A proline near the start of a helix, with arginine, glutamine and histidine close by, marks the site addressed here on an HTH arsR-type domain-containing protein. All structures and outcomes below are computed, so gains and losses reflect prediction and not measured affinity.

Target sequence: MNVSSGETETAAGQPEGATSSLARLLIDRDEAERLAAVLKAIADPTRLQLLRLIERAPAGEACVADLTDCLGLRQPTVSHHLKVMTEAGLLTRERRGTWVWYAVDRGGLHRVRDILDRAA

Starting minibinder, 80 residues: PSVDDILELAIDYGDQNVARYRRRGGGRRGRRRFRRELLDDLEEWLEIAREELSPEEAREVADRLADLGDEFIDDYLASQ

This is the structural model for those sequences.
């Protein structure tokens, strides 16, 4: 079926509710804000490098010390980037003793892929 | 991020580094290296705060990091 599940009155003059063809295409504002936040979180060269490193790491996870060594940045800078990515839903984190480990959140990555596929 | 977000990361950092340097052993060289690395990293936390937070919030982070830094040094020295 195509245009609207609700009835649109013909030129007979009865107003329909807020449902128009353009309104049905409008994504929810909260969803748009959430998607924008995800895109902002990955729009950074360092965070792209981190995402790639974690995704390709053995078992799909890496600890902050190894990531710091790879990037040649100081640990506070790397930890801050990782927190931004985790809050955006791109990563999960787990403390194991003294160290914190990060992995790519599969749901977060799917959301990014879905956005890009629809734009293509 | 918030003031609390940055401080949480700094606390995790301190726990990791005090434990790391405790394992390396102490002595004069170890204490100097620990202090140098800590001060450099605390300055990095302050730079992050200055970029991400208001001037007032960044000053709060600076004050709290000074206190945390003293605690980290004390913990390290107590483990020697």
């Amino acid at each position: 079926m195509n245009v609207s599940s609700g009835e649109t009155e013909t030129a007979a003059g009865q107003p329909e509710g807020a449902t128009s063809s353009l309104a049905r295409l409008l994504i929810d504002r909260d969803e748009a804000e959430r998607l924008a936040a995800v895109l902002k979180a990955i729009a950074d060269p360092t965070r792209l490098q981190l995402l790639r490193l974690i995704e390709r790491a053995p078992a799909g996870e890496a600890c902050v010390a190894d990531l710091t060594d790879c990037l040649g940045l100081r640990q506070p800078t790397v930890s801050h980037h990782l927190k931004v990515m985790t809050e955006a839903g791109l990563l999960t984190r787990e403390r194991r003793g003294t160290w914190v480990w990060y992995a790519v959140d599969r749901g977060g990555l799917h959301r990014v892929r879905d956005i890009l596929d629809r734009a293509a | 991020p918030s003031v609390d977000d940055i401080l949480e990361l700094a606390i995790d950092y301190g726990d990791q580094n005090v434990a790391r340097y405790r394992r390396r052993g102490g002595g004069r060289r170890g204490r100097r290296r620990f202090r140098r690395e800590l001060l450099d990293d605390l300055e990095e936390w302050l730079e992050i705060a200055r970029e991400e937070l208001s001037p007032e919030e960044a000053r709060e982070v600076a004050d709290r990091l000074a206190d945390l830094g003293d605690e980290f040094i004390d913990d390290y020295l107590a483990s020697q």

The binder's second helix covers that proline, Pro76, and reaches the target's Arg74, Thr77 and His80. Its first helix runs past the target's Lys83, Arg93, Arg95, Gln75 and Trp99. Each step mutates the template, meaning the best design so far, and is compared with it.

## Step 1: Trp45Phe

Trp45Phe, in the second helix, gives a predicted gain and enters the template. Tryptophan lies against the target's Pro76 and Ser79, whereas phenylalanine keeps only Pro76. Binder Leu9 picks up Ser79, and binder Glu37 loses its salt bridge to target Arg74. The smaller ring may let the helices settle more comfortably while still covering the proline.

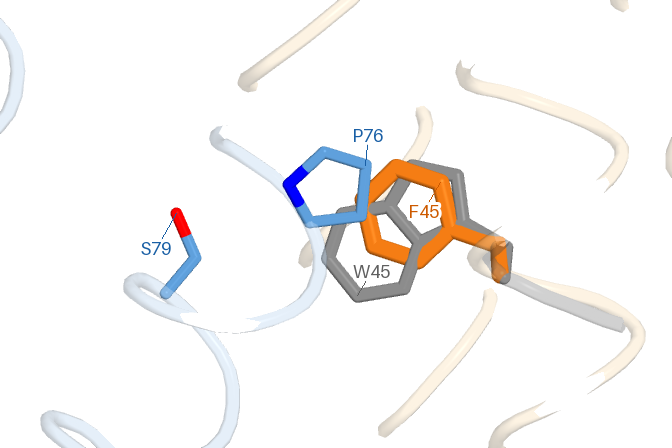
Trp45Phe beside Pro76 and Ser79, with the old side chain in gray, the new one in orange and target residues in blue. These views use one predicted model apiece and draw its polar contacts as dashes; the text follows the consensus of the predictions, so the two can differ.

## Step 2: Tyr13Ser

Tyr13Ser, in the first helix, is expected to reduce affinity and is dropped. The tyrosine rests against the target's Gln75, which serine scarcely reaches. Binder Gln16 also loses a hydrogen bond to the backbone of target Thr98, suggesting that the ring helps position its neighbors.

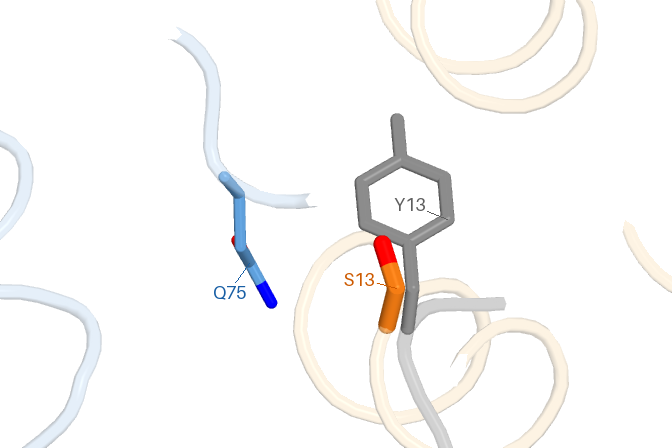
Tyr13Ser next to the target's Gln75.

## Step 3: Gln16Trp/Glu52Phe

A large predicted loss follows Gln16Trp/Glu52Phe, and the template stands. Binder Gln16 normally hydrogen-bonds to the target's Gln75 and Thr98 backbone while touching Trp99, and binder Glu52 leans on target His80. The variant cannot be placed reliably. Bulky rings may fit poorly in place of these polar groups, but neither mutation can be singled out.

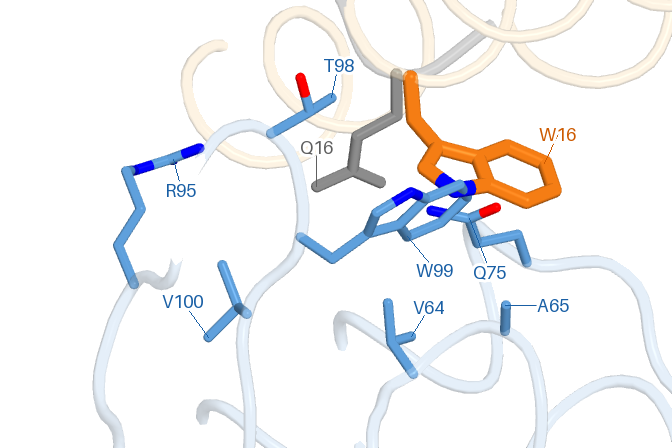
Gln16Trp, overlaid on the template's pose, near target residues including Gln75, Thr98 and Trp99.

## Step 4: Glu44Asp/Glu52Lys

Glu44Asp/Glu52Lys, both in the second helix, is expected to reduce affinity sharply and is rejected. The template's Glu44 lies along the target's Arg74 and Pro76 and hydrogen-bonds to Thr77, while its Glu52 meets His80. No dependable arrangement emerges for the variant. Aspartate may fall short of Thr77, or lysine may be unwelcome on this basic surface.

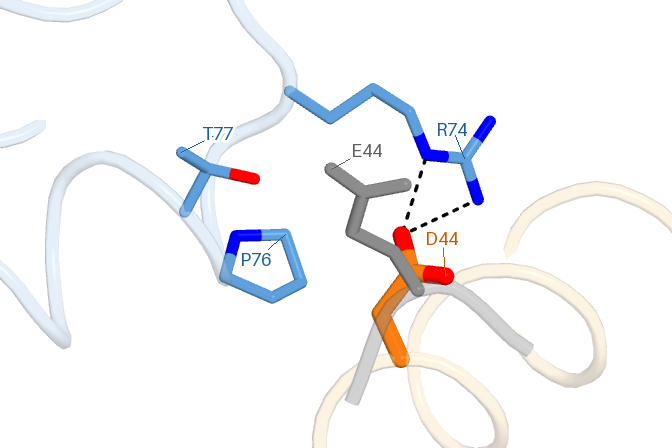
Glu44Asp with the target's Arg74, Pro76 and Thr77.

## Step 5: Asp12Gln

Asp12Gln, in the first helix, produces a large predicted loss and is not kept. Aspartate forms salt bridges with Arg93 and Arg95 on a target strand; with glutamine, the binder's placement becomes uncertain. A neutral amide can hydrogen-bond but cannot offset the arginines' charge, so the carboxylate probably serves as an anchor.

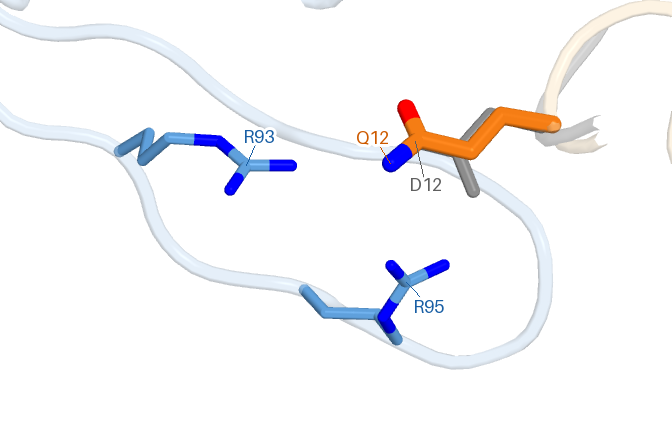
Asp12Gln with the target's Arg93 and Arg95.

## Step 6: Ile48Leu

With Ile48Leu, predicted affinity falls steeply, so isoleucine stays. This second-helix residue nestles against the target's Pro76 and His80, and the leucine variant has no well-defined position on the target. Since the two side chains share size and hydrophobicity, the fit likely depends on where they branch.

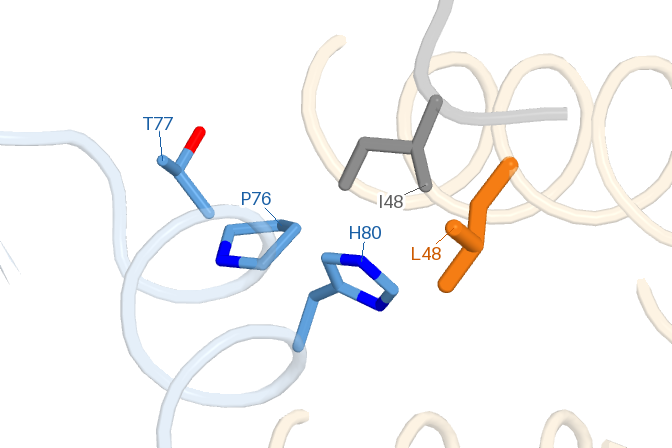
Ile48Leu near the target's Pro76, Thr77 and His80.

## Step 7: Phe45Met

Phe45Met brings a large predicted loss, and the template keeps phenylalanine. The ring covers the target's Pro76, whereas methionine leaves the complex without a trustworthy model. Aromatic faces pair well with proline rings. Taken with step 1, this suggests a preference for a flat, rigid side chain more compact than tryptophan.

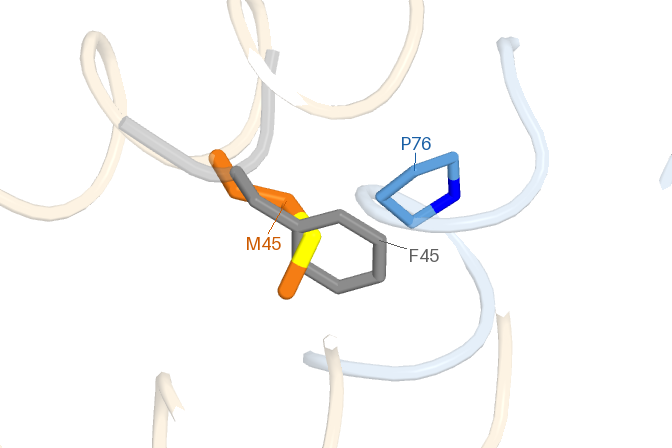
Phe45Met beside the target's Pro76.

## Step 8: Tyr13Ser/Asp40Glu

Tyr13Ser/Asp40Glu is expected to reduce affinity and is set aside. Serine again gives up most contact with target Gln75, while Glu40, in the second helix, forms a salt bridge to target Arg74, which aspartate only grazes. Binder Asp12, Asp15 and Ala19 gain contacts with the target's Val100, Arg95 and Thr98, respectively. These additions apparently fail to make up for the missing ring.

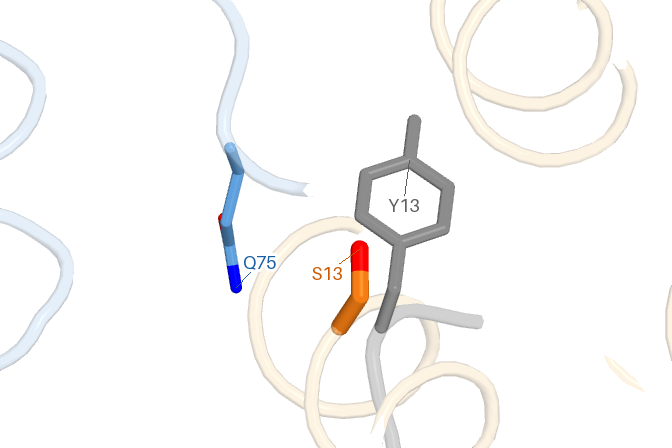
Tyr13Ser, from the double mutant, with the target's Gln75.

## Step 9: Glu52Met

The result for Glu52Met is a predicted loss, leaving the template as it is. Both side chains lie against the target's His80, and binder Asp40 even adds a backbone hydrogen bond with target Arg74. The contacts do not explain the loss, although a carboxylate may suit histidine better than a nonpolar chain does.

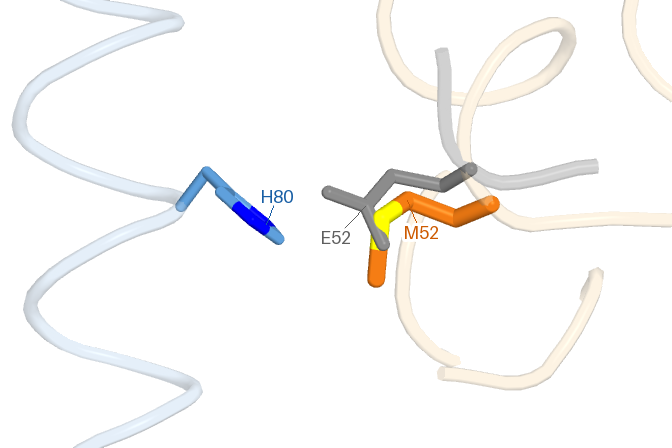
Glu52Met next to the target's His80.

## Step 10: Pro1Met

Pro1Met, at the binder's amino terminus, is expected to enhance affinity greatly and is carried forward. Proline only brushes the target's His80, but methionine settles against both His80 and Lys83. Binder Glu52 also gains a hydrogen bond to His80. The longer, flexible side chain plausibly secures this end of the interface.

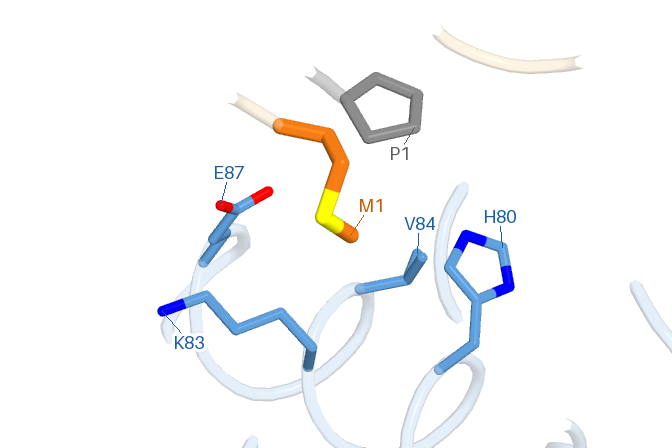
Pro1Met with the target's His80, Lys83, Val84 and Glu87.

## Step 11: Glu57Asp

Glu57Asp leaves predicted affinity essentially unchanged and is not adopted. The position lies in the binder's third helix, where neither acid makes lasting contact with the target. Shortening it while preserving charge presumably has little bearing on the interface.

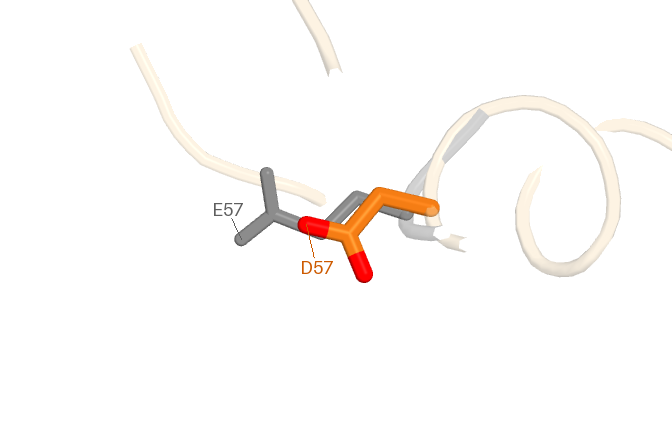
Glu57Asp, with no target residue near enough to be drawn.

## Step 12: Gln16Tyr

Gln16Tyr is predicted to be neutral, and glutamine remains. Tyrosine gives up the hydrogen bonds to the target's Gln75 and Thr98 backbone, keeps Trp99 and adds Ala65. Binder Asn17 replaces Arg20 as a hydrogen-bond partner of Gln75, and binder Asp15 comes against target Arg95. The new contacts seem to balance those lost.

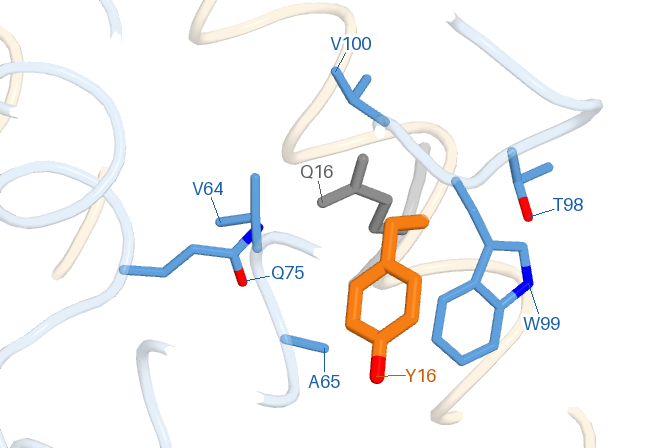
Gln16Tyr among target residues including Ala65, Gln75, Thr98 and Trp99.

## Step 13: Gln16Leu/Glu44Phe

Gln16Leu/Glu44Phe incurs a large predicted loss and is discarded. The new side chains cannot reproduce Gln16's hydrogen bonds to target Gln75 and Thr98, or Glu44's salt bridge to target Arg74 and hydrogen bond to Thr77. How the variant would dock is unresolved. Because position 16 tolerates tyrosine, suspicion leans toward position 44, but neither mutation is tested alone.

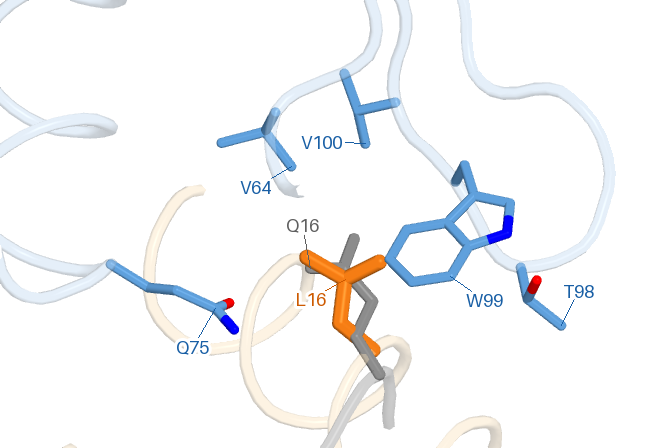
Gln16Leu near target residues including Gln75, Thr98 and Trp99.

## Step 14: Asp40Tyr

No appreciable change is predicted for Asp40Tyr, so the template is retained. Tyrosine rests on the target's Arg74, which aspartate hardly meets. However, binder Glu44 loses its salt bridge to that arginine, and binder Arg20 its hydrogen bond to target Gln75, perhaps cancelling any benefit.

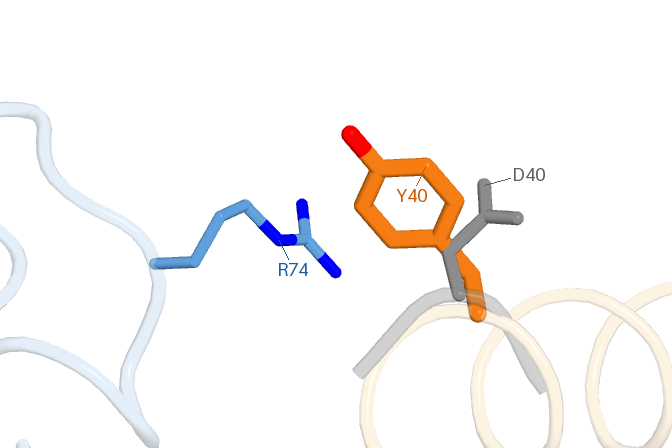
Asp40Tyr beside the target's Arg74.

## Step 15: Asp40Glu

On its own, Asp40Glu is expected to leave affinity about level and is not taken up. The extra methylene lets the acid form a salt bridge with the target's Arg74. Binder Asp41 and Glu44 already pair with that arginine, so another acid may be redundant. The result also points to Tyr13Ser as the source of the loss in step 8.

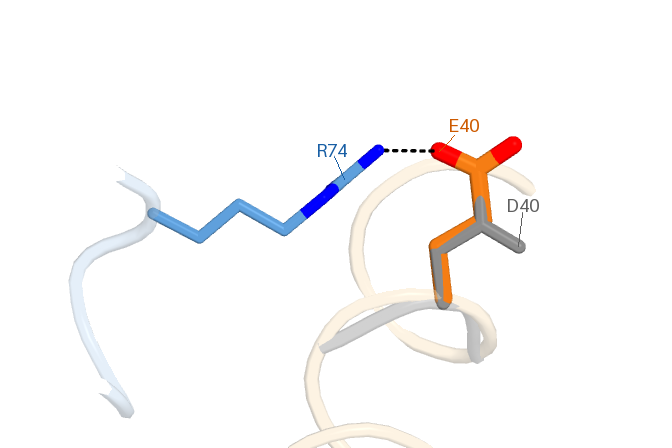
Asp40Glu beside the target's Arg74.

## Step 16: Ala19Glu/Asp75Glu

Ala19Glu/Asp75Glu yields a predicted gain, and both mutations join the template. In the first helix, alanine is almost out of reach of the target's Thr98, whereas glutamate lies against this loop residue and hydrogen-bonds to it. Binder position 75, in the third helix, has no persistent target contact before or after. Glu19 is thus the likelier contributor, though no variant separates the two.

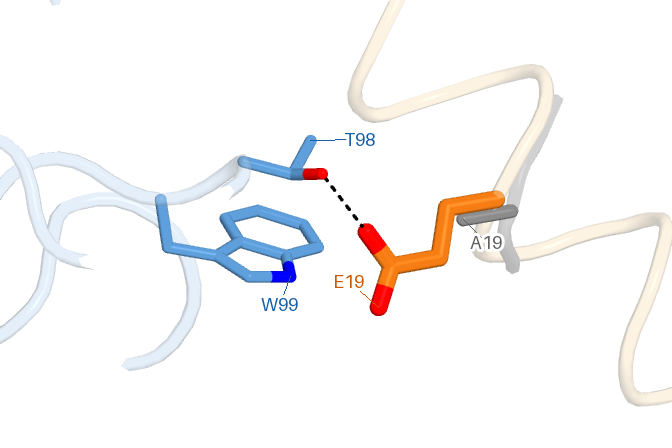
Ala19Glu with the target's Thr98 and Trp99.

## Step 17: Asp12Trp

Asp12Trp is expected to reduce affinity severely, and aspartate is kept. An indole cannot replace the salt bridges to the target's Arg93 and Arg95, and the variant finds no convincing orientation. Tryptophan can stack on arginine, but this result and step 5 both suggest that the pair calls for a small, negatively charged partner.

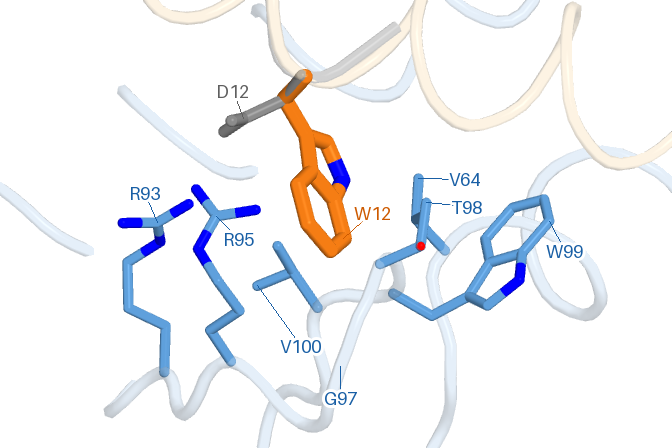
Asp12Trp, overlaid on the template's pose, near target residues including Arg93, Arg95 and Val100.

## Step 18: Asp40Glu/Glu51Gln

Asp40Glu/Glu51Gln roughly matches the template in predicted affinity, and neither mutation is retained. Binder Glu40 again turns a glancing contact with target Arg74 into a salt bridge. Position 51, also in the second helix, does not steadily engage the target as either acid or amide.

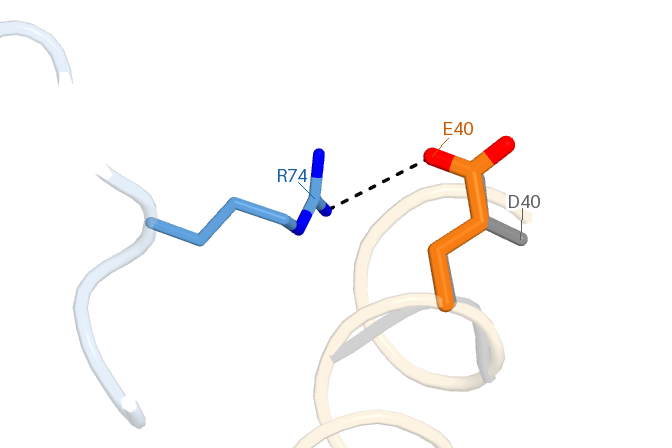
Asp40Glu, from the double mutant, with the target's Arg74.

## Step 19: Asp40Glu

Applied alone to the current template, Asp40Glu again makes no clear predicted difference and is left out. The salt bridge to the target's Arg74 reappears where aspartate makes only marginal contact. A contact can therefore recur in the models without improving the design.

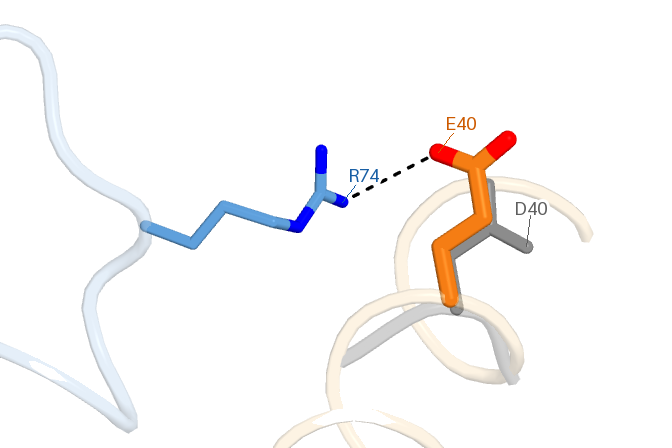
Asp40Glu as a single mutation, next to the target's Arg74.

## The resulting design and the target's preferences

The best design overall is Pro1Met/Ala19Glu/Trp45Phe/Asp75Glu, from step 16. It shows a large predicted gain over the start, and its interface is modelled with confidence.

Final sequence: MSVDDILELAIDYGDQNVERYRRRGGGRRGRRRFRRELLDDLEEFLEIAREELSPEEAREVADRLADLGDEFIDEYLASQ

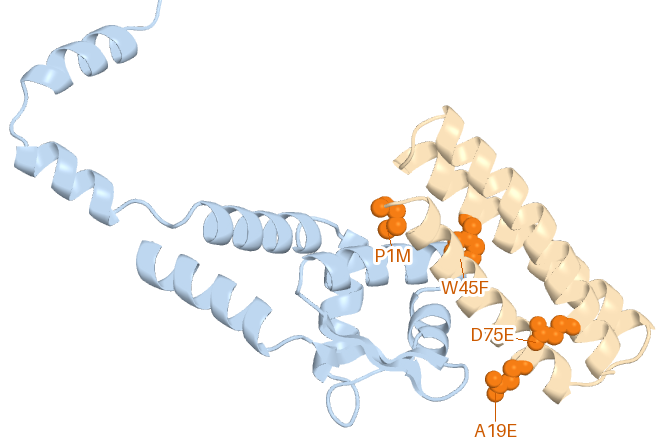
The whole final complex, with the target in pale blue, the binder in pale orange and side chains that differ from the start as orange spheres.

The predictions favor a closely fitted hydrophobic patch over the target's Pro76 and His80. On the binder, this means a compact aromatic ring at position 45 and isoleucine at 48, with methionine at position 1 extending the cover to target Lys83.

Around that patch, they favor acids facing a basic surface. Binder Asp12 pairs with Arg93 and Arg95 and is the best-supported charged anchor. Binder Asp41 and Glu44 engage Arg74, with Glu44 also bonding to Thr77, and binder Glu52 meets His80. Binder Asp5 and Glu8 both pair with Lys83, although they, like Asp41, are untested.

Toward the target's Gln75, Thr98 and Trp99, the models prefer side chains with reach: tyrosine at binder position 13, glutamine or tyrosine at 16, and probably glutamate at 19. The substitutions tried at positions 40, 51 and 57 offer little. The predictions argue against neutralizing Asp12, shrinking Tyr13 to serine, removing the ring at 45, shifting the branch at 48 or making Glu52 nonpolar. On the evidence of double mutants only, Glu44 is also best left as it is.